The target is polynucleotide kinase, with the sequence: MKPFEKKKIALDFDDTFTLNPTMWHHIVDLMIIEGDFDVRFVTFRYPTDNNSDIEFWANELDIKVIYCGGVQKAQVCAENGWTPDVWIDDMPILIPMKQQLQGMILGIEKNEGKP

The starting minibinder is: QSIYIIVDGKIMFELDKNGKLLKLRILDDDDDDVIEFDEDDDNEIFFGVSSPYGVIRLIIRDDRRERRRRR

This is the structural model for those sequences.
Amino acid sequence: MKPFEKKKIALDFDDTFTLNPTMWHHIVDLMIIEGDFDVRFVTFRYPTDNNSDIEFWANELDIKVIYCGGVQKAQVCAENGWTPDVWIDDMPILIPMKQQLQGMILGIEKNEGKP
Amino acid sequence: QSIYIIVDGKIMFELDKNGKLLKLRILDDDDDDVIEFDEDDDNEIFFGVSSPYGVIRLIIRDDRRERRRRR
């Protein structure tokens, strides 16, 4: 039996989940039930914001929320001892750590600087 | 505005705001191929990620390498 550890999915809430909650609800259920993934909301929001909406959905989905408070998401996740394997996000430039910052920026610069 | 699914520091899938697949990255040893979907392609495909530890898989019926037939 191989060592097992659930793969971790960081799901953005604003402008991601909120754009189609019915679809994302179904997808998250599949991720958990069929995929055996560890899914959490990872948001740029502050824990002191009005978060009743994301807390409602986190409870409905039985997942945790990581509030990054304006700090890059990968850094906050690492500080929580929870390093995602998959990011689902509409603003990936807010994620960085590793080489991911450079990969995101190079992709953006390629489109912007078009040789 | 797009939604990105990022694995191992690469954008693997790009969705529109409604969850419709816009781009798919196919990893290759030498080169990464990006498949872009025409706005006229009505592919209602839910994405997925497959792994040894759990499975969510995007099944794309329109195989880019097999070429979408144009009329």

All structures, and the effect of every change, are computed predictions rather than measurements.

The mutant I3L+G9L alters binder Ile3, a first-strand residue resting against target Thr16 and Trp24, and loop residue Gly9, which grazes target Met104. Once these changes are introduced, the predicted interaction weakens greatly relative to the parent, the best design so far. No reliable binding mode emerges. The isoleucine's shape or the glycine's flexibility may matter, but the two cannot be separated.

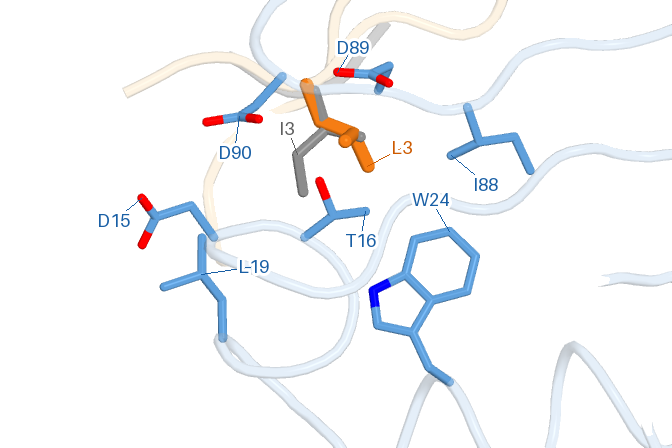
I3L near target Thr16, Trp24 and Ile88, with the old side chain gray, the new one orange and target residues blue. In every panel, a dashed line is a polar contact in that particular model; only those that persist from model to model count as bonds in the text.

Q1H+L15G replaces the binder's terminal Gln1, which brushes target Asp90, and second-strand Leu15, which lies against target Trp24. Introduced into this binder, the pair is a setback for predicted binding. The binder's placement becomes uncertain, perhaps because glycine removes a hydrophobic side chain and loosens the strand.

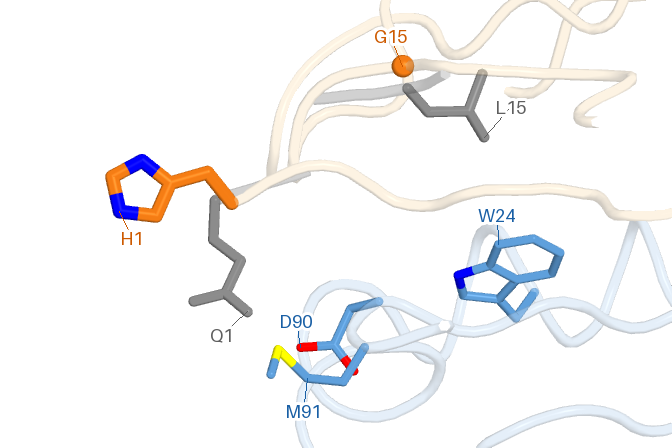
Q1H+L15G, with target Trp24, Asp90 and Met91.

Q1N+D32N+F46Y changes Gln1 again, along with binder loop residues Asp32 and Phe46, which have no steady target contact. The computed effect is a large reduction in target engagement. The complex is not modelled with confidence, and the sparse original contacts do not explain why.

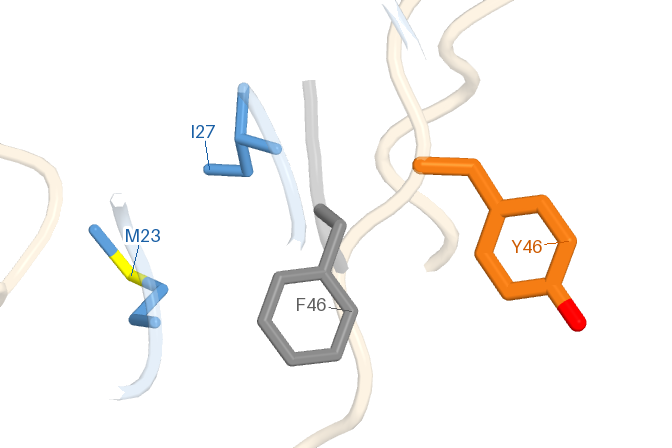
F46Y overlaid on the parent's pose, with target Met23 and Ile27.

D8N+F47I+Y53D involves binder loop residues Asp8, which skims target Asp85, and Phe47, which lacks a steady partner, plus helical Tyr53, which leans on target Lys7. Against the target, this form is predicted to perform on a par with the parent, and it is not kept. The binder shifts, Ile47 meets target Ile27, and position 53 loses its contact, so gain and loss may cancel.

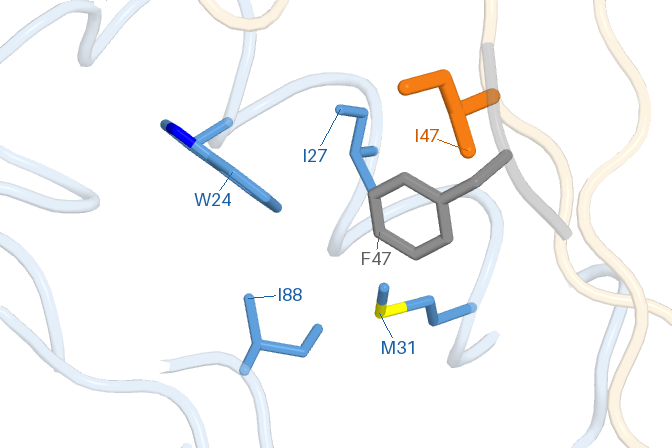
F47I, with target Trp24, Ile27, Met31 and Ile88.

I59P+R61G changes Ile59 and Arg61 in the binder's helix, neither in steady contact with the target. After these changes, the binder is expected to bind much as before, and the parent stays. In a shifted pose, binder Ile6 trades target Pro92 for Leu101, while binder Asp8 and Gly9 gain backbone hydrogen bonds to target Asp85 and Gln102. Binder Leu15 and Tyr53 leave target Trp24 and Lys7, possibly offsetting those gains.

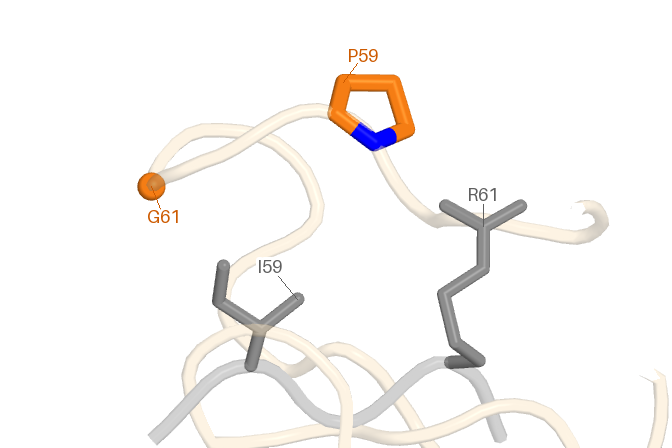
I59P+R61G, with the parent overlaid on the mutant's pose and no target residue near enough to draw.

Y4I+L15G again removes the binder leucine beside target Trp24. It also replaces first-strand Tyr4, which pairs backbones with target Asp89 and lies against target Asp90 and Pro92. With these changes, the modelled binder appears to bind far less tightly. It has no dependable pose. The loss exceeds that of Q1H+L15G, suggesting that isoleucine is a poor substitute for the flat ring at position 4.

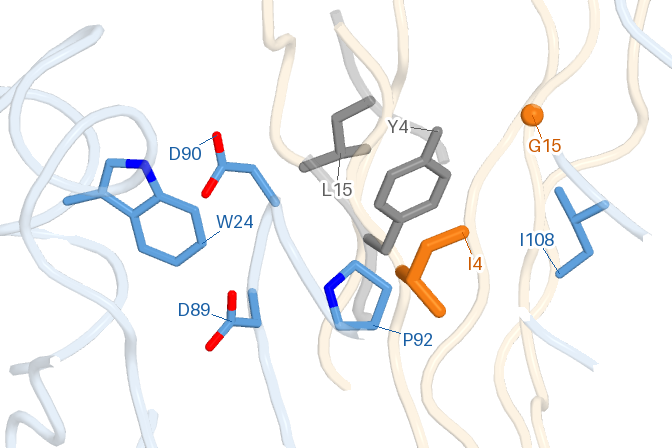
Y4I+L15G, with target Trp24, Asp89, Asp90 and Pro92.

V7I+F47I enlarges first-strand Val7, which contacts target Val86, and revisits the binder's unengaged Phe47. Once the pair is introduced, the predicted interaction weakens. No clear arrangement is found. Because F47I is tolerated in an earlier combination, crowding by the extra carbon at position 7 is a plausible cause.

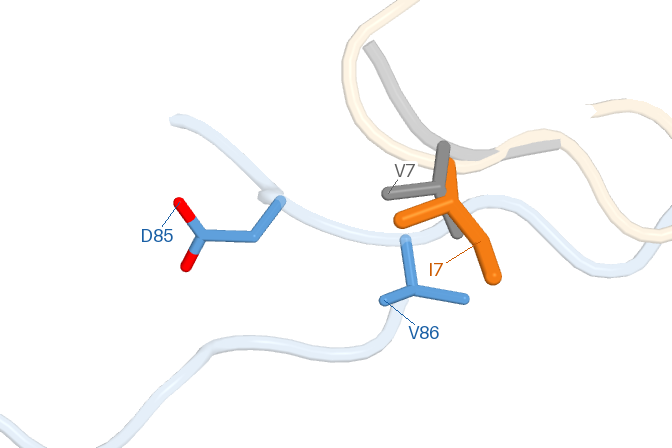
V7I, with target Asp85 and Val86.

S2A+D8S+F46Y affects three binder loop residues: Ser2 and Asp8 lightly touch target Asp90 and Asp85, respectively, and Phe46 has no lasting contact. Together, the changes are a large setback for predicted binding. The binder cannot be placed reliably. Both mutants containing F46Y fare badly, which casts suspicion on the added hydroxyl without isolating it.

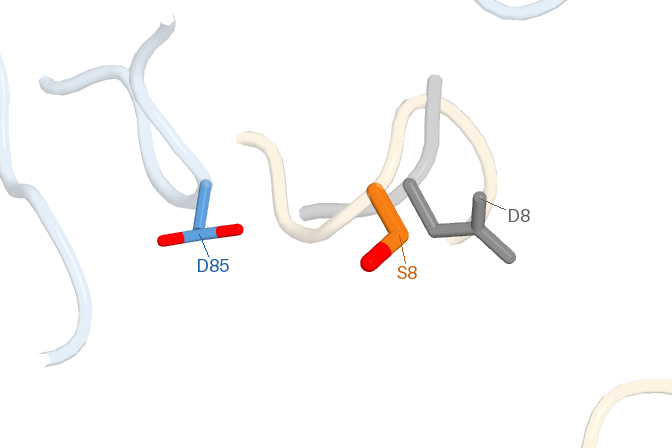
D8S, with target Asp85.

L24T+R61G+D62I changes binder Leu24 in the third strand and Arg61 and Asp62 in the helix, none steadily touching the target. Computed target engagement improves greatly, and this mutant becomes the parent. The new residues make no steady contacts either, but the pose shifts. Binder Asp8 gains a salt bridge to target Lys7 and a backbone hydrogen bond to target Asp85, extending the strand pairing. Binder Ile6 moves from target Pro92 to Leu101, and binder Leu15 and Tyr53 release target Trp24 and Lys7. The benefit is presumably indirect, perhaps through how the helix sits against the sheet. Much of this rearrangement also occurs in the neutral I59P+R61G, so these contacts do not fully explain it.

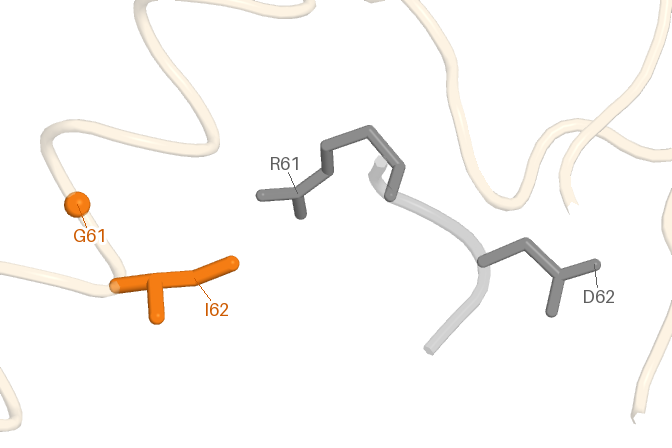
R61G+D62I, with the preceding parent overlaid on the mutant's pose and no target residue near enough to draw.

F47K+P52I replaces binder Phe47, still without a steady partner, and helical Pro52, now against target Met23 and Ile27. Against the target, this form is predicted to perform better than the parent, and it is carried forward. Ile52 contacts target Trp24 and Ile27, binder Tyr53 leaves target Met23, and Lys47 remains unengaged. Isoleucine plausibly suits this hydrophobic patch and restores a backbone amide hydrogen to the helix, although the lysine may also contribute.

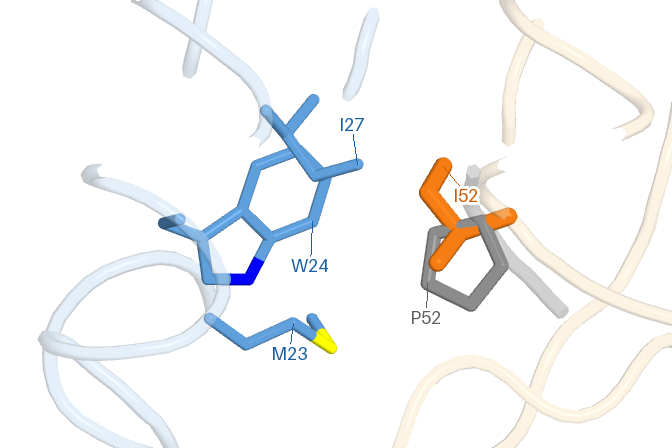
P52I, with target Met23, Trp24 and Ile27.

G9D+D28A+I59P changes binder Gly9, whose backbone bonds to target Gln102, the noncontacting loop residue Asp28, and Ile59, which now rests on target Phe37 and Val86. After these changes, the binder is expected to bind far more loosely. Asp9 keeps the hydrogen bond and adds packing with target Lys98 and Gln102, but Pro59 disengages. Binder Tyr53 and Ile56 lose target Ile27, and Ile56 also loses target Leu30. Proline probably distorts the helix, a cost it may escape earlier, when position 59 lies outside the interface.

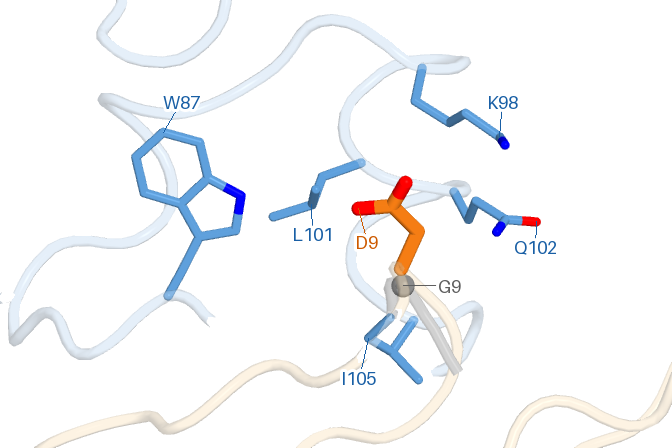
G9D, with target Lys98, Leu101 and Gln102.

D8N+M12E+I59P combines the same helix change with two others. Binder Asp8 makes backbone hydrogen bonds with target Lys98 and the like-charged Asp85, while second-strand Met12 lies against target Ile105 and Ile108. With these changes, the modelled binder appears to hold the target much less tightly. No trustworthy pose remains. Placing a charge against two isoleucines could compound the proline's effect.

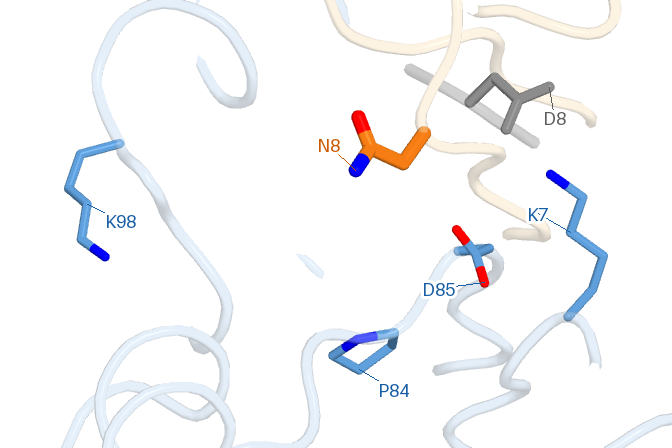
D8N, with target Lys7, Asp85 and Lys98.

D8N+I59P alters the same binder residues beside target Asp85 and Phe37 but retains Met12. Once this pair is introduced, the predicted interaction weakens sharply, so the loss does not require M12E. In the shifted pose, Asn8 keeps its bond to target Asp85 but not Lys98. Pro59 has no steady contact, and binder Ile56 again loses target Ile27 and Leu30. New packing by binder Val49, Ile52 and Tyr53 does not compensate. The proline, common to these three mutants, is the likeliest cause.

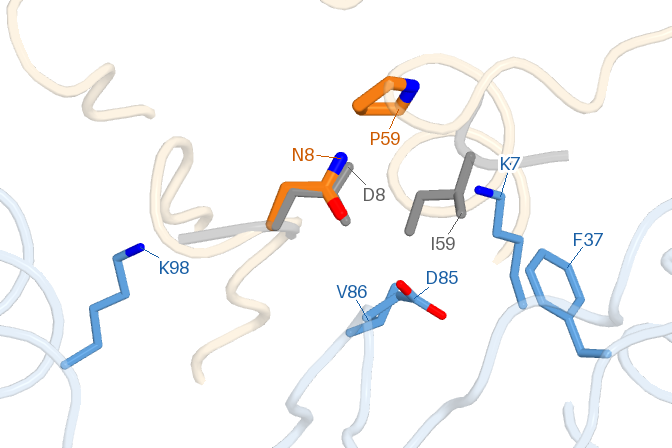
D8N+I59P, with target Lys7, Phe37, Asp85, Val86 and Lys98.

Q1N+Y53D shortens binder Gln1, now hydrogen-bonded to target Asp90, and replaces Tyr53, which rests on target His26 and Ile27. Introduced into this binder, the pair is roughly neutral for predicted binding and is not retained. Asn1 loses its contact, but Asp53 hydrogen-bonds to target His26 and binder Ile52 gains target Met23, which may balance the losses.

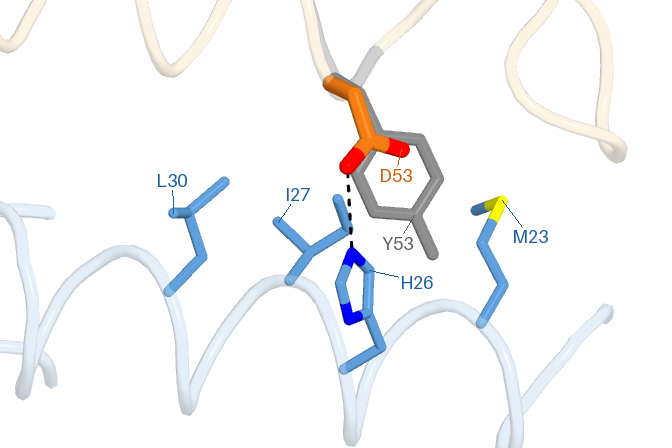
Y53D, with target Met23, His26, Ile27 and Leu30.

S2E+I56H+I59Q changes binder Ser2, which grazes target Asp90, and two helix residues: Ile56, against target Ile27, Leu30 and Met31, and Ile59, against target Phe37 and Val86. Computed engagement falls far below the parent's. Neither new helix residue holds a contact, the pose shifts, and binder Ile52 loses target Trp24 and Ile27. Polar side chains seem ill suited to this hydrophobic surface, which offers little to replace their hydrogen bonds with water.

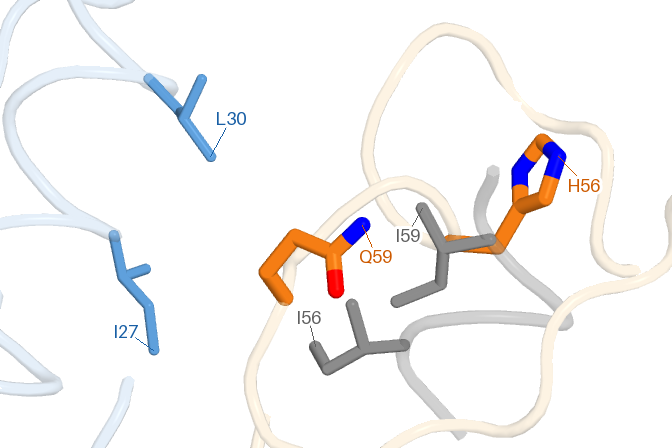
I56H+I59Q, with the parent overlaid on the mutant's pose, near target Ile27 and Leu30.

L27Y+R64M replaces binder Leu27, a third-strand residue against target Gln102 and Leu106, and helical Arg64, which hydrogen-bonds to the backbone of target Glu34. This form is predicted to perform worse than the parent. Tyr27 contacts target Gly103 and Met104 instead, Met64 only brushes Glu34, and binder Arg57 loses target Leu30. Either the bulkier ring or the missing hydrogen bond could be responsible.

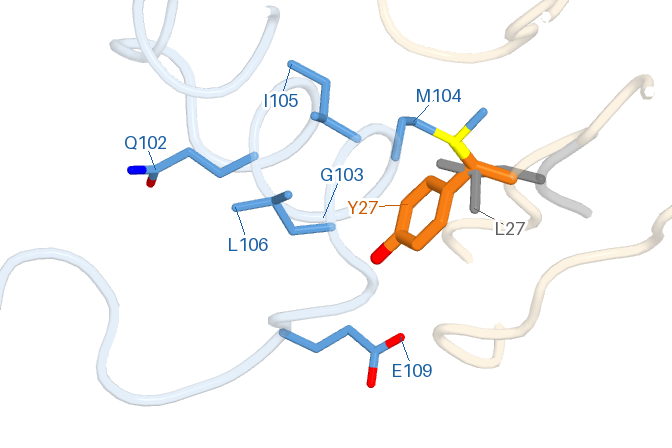
L27Y, with target Gln102, Gly103, Met104 and Leu106.

The best design overall carries L24T+F47K+P52I+R61G+D62I and is predicted to bind far better than the start, through a confidently modelled interface: QSIYIIVDGKIMFELDKNGKLLKTRILDDDDDDVIEFDEDDDNEIFKGVSSIYGVIRLIIGIDRRERRRRR

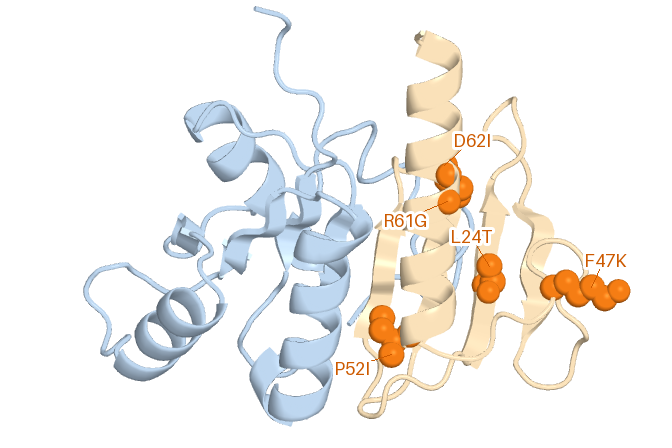
The final complex, with the target pale blue, the binder pale orange and side chains that differ from the start as orange spheres.

The predictions favor a binder that pairs its backbone with the target's strand, through binder positions 4, 6 and 8 opposite target Asp89, Trp87 and Asp85. Along this stretch they favor keeping a ring at position 4 and branched hydrophobic residues at 3, 5, 6 and 7. Binder Met12 and Leu27 add nonpolar contacts around target Ile105, Leu106 and Ile108.

They also favor an unbroken helix whose isoleucines at 52, 56, 59 and 60 cover target Trp24, Ile27, Leu30, Met31, Phe37 and Val86. Salt bridges border this patch, from binder Arg57, Glu66 and Arg67 to target Glu34, Lys7 and Asp36, and binder position 53 tolerates a polar residue. The changes at binder positions 24, 61 and 62 are worth keeping as a set despite making no steady contact. Since every mutant combines changes, advice on single positions remains an inference, but the predictions most clearly disfavor proline or polar residues in the helix's central contact face, and they caution against reshaping the first strand's side chains even slightly.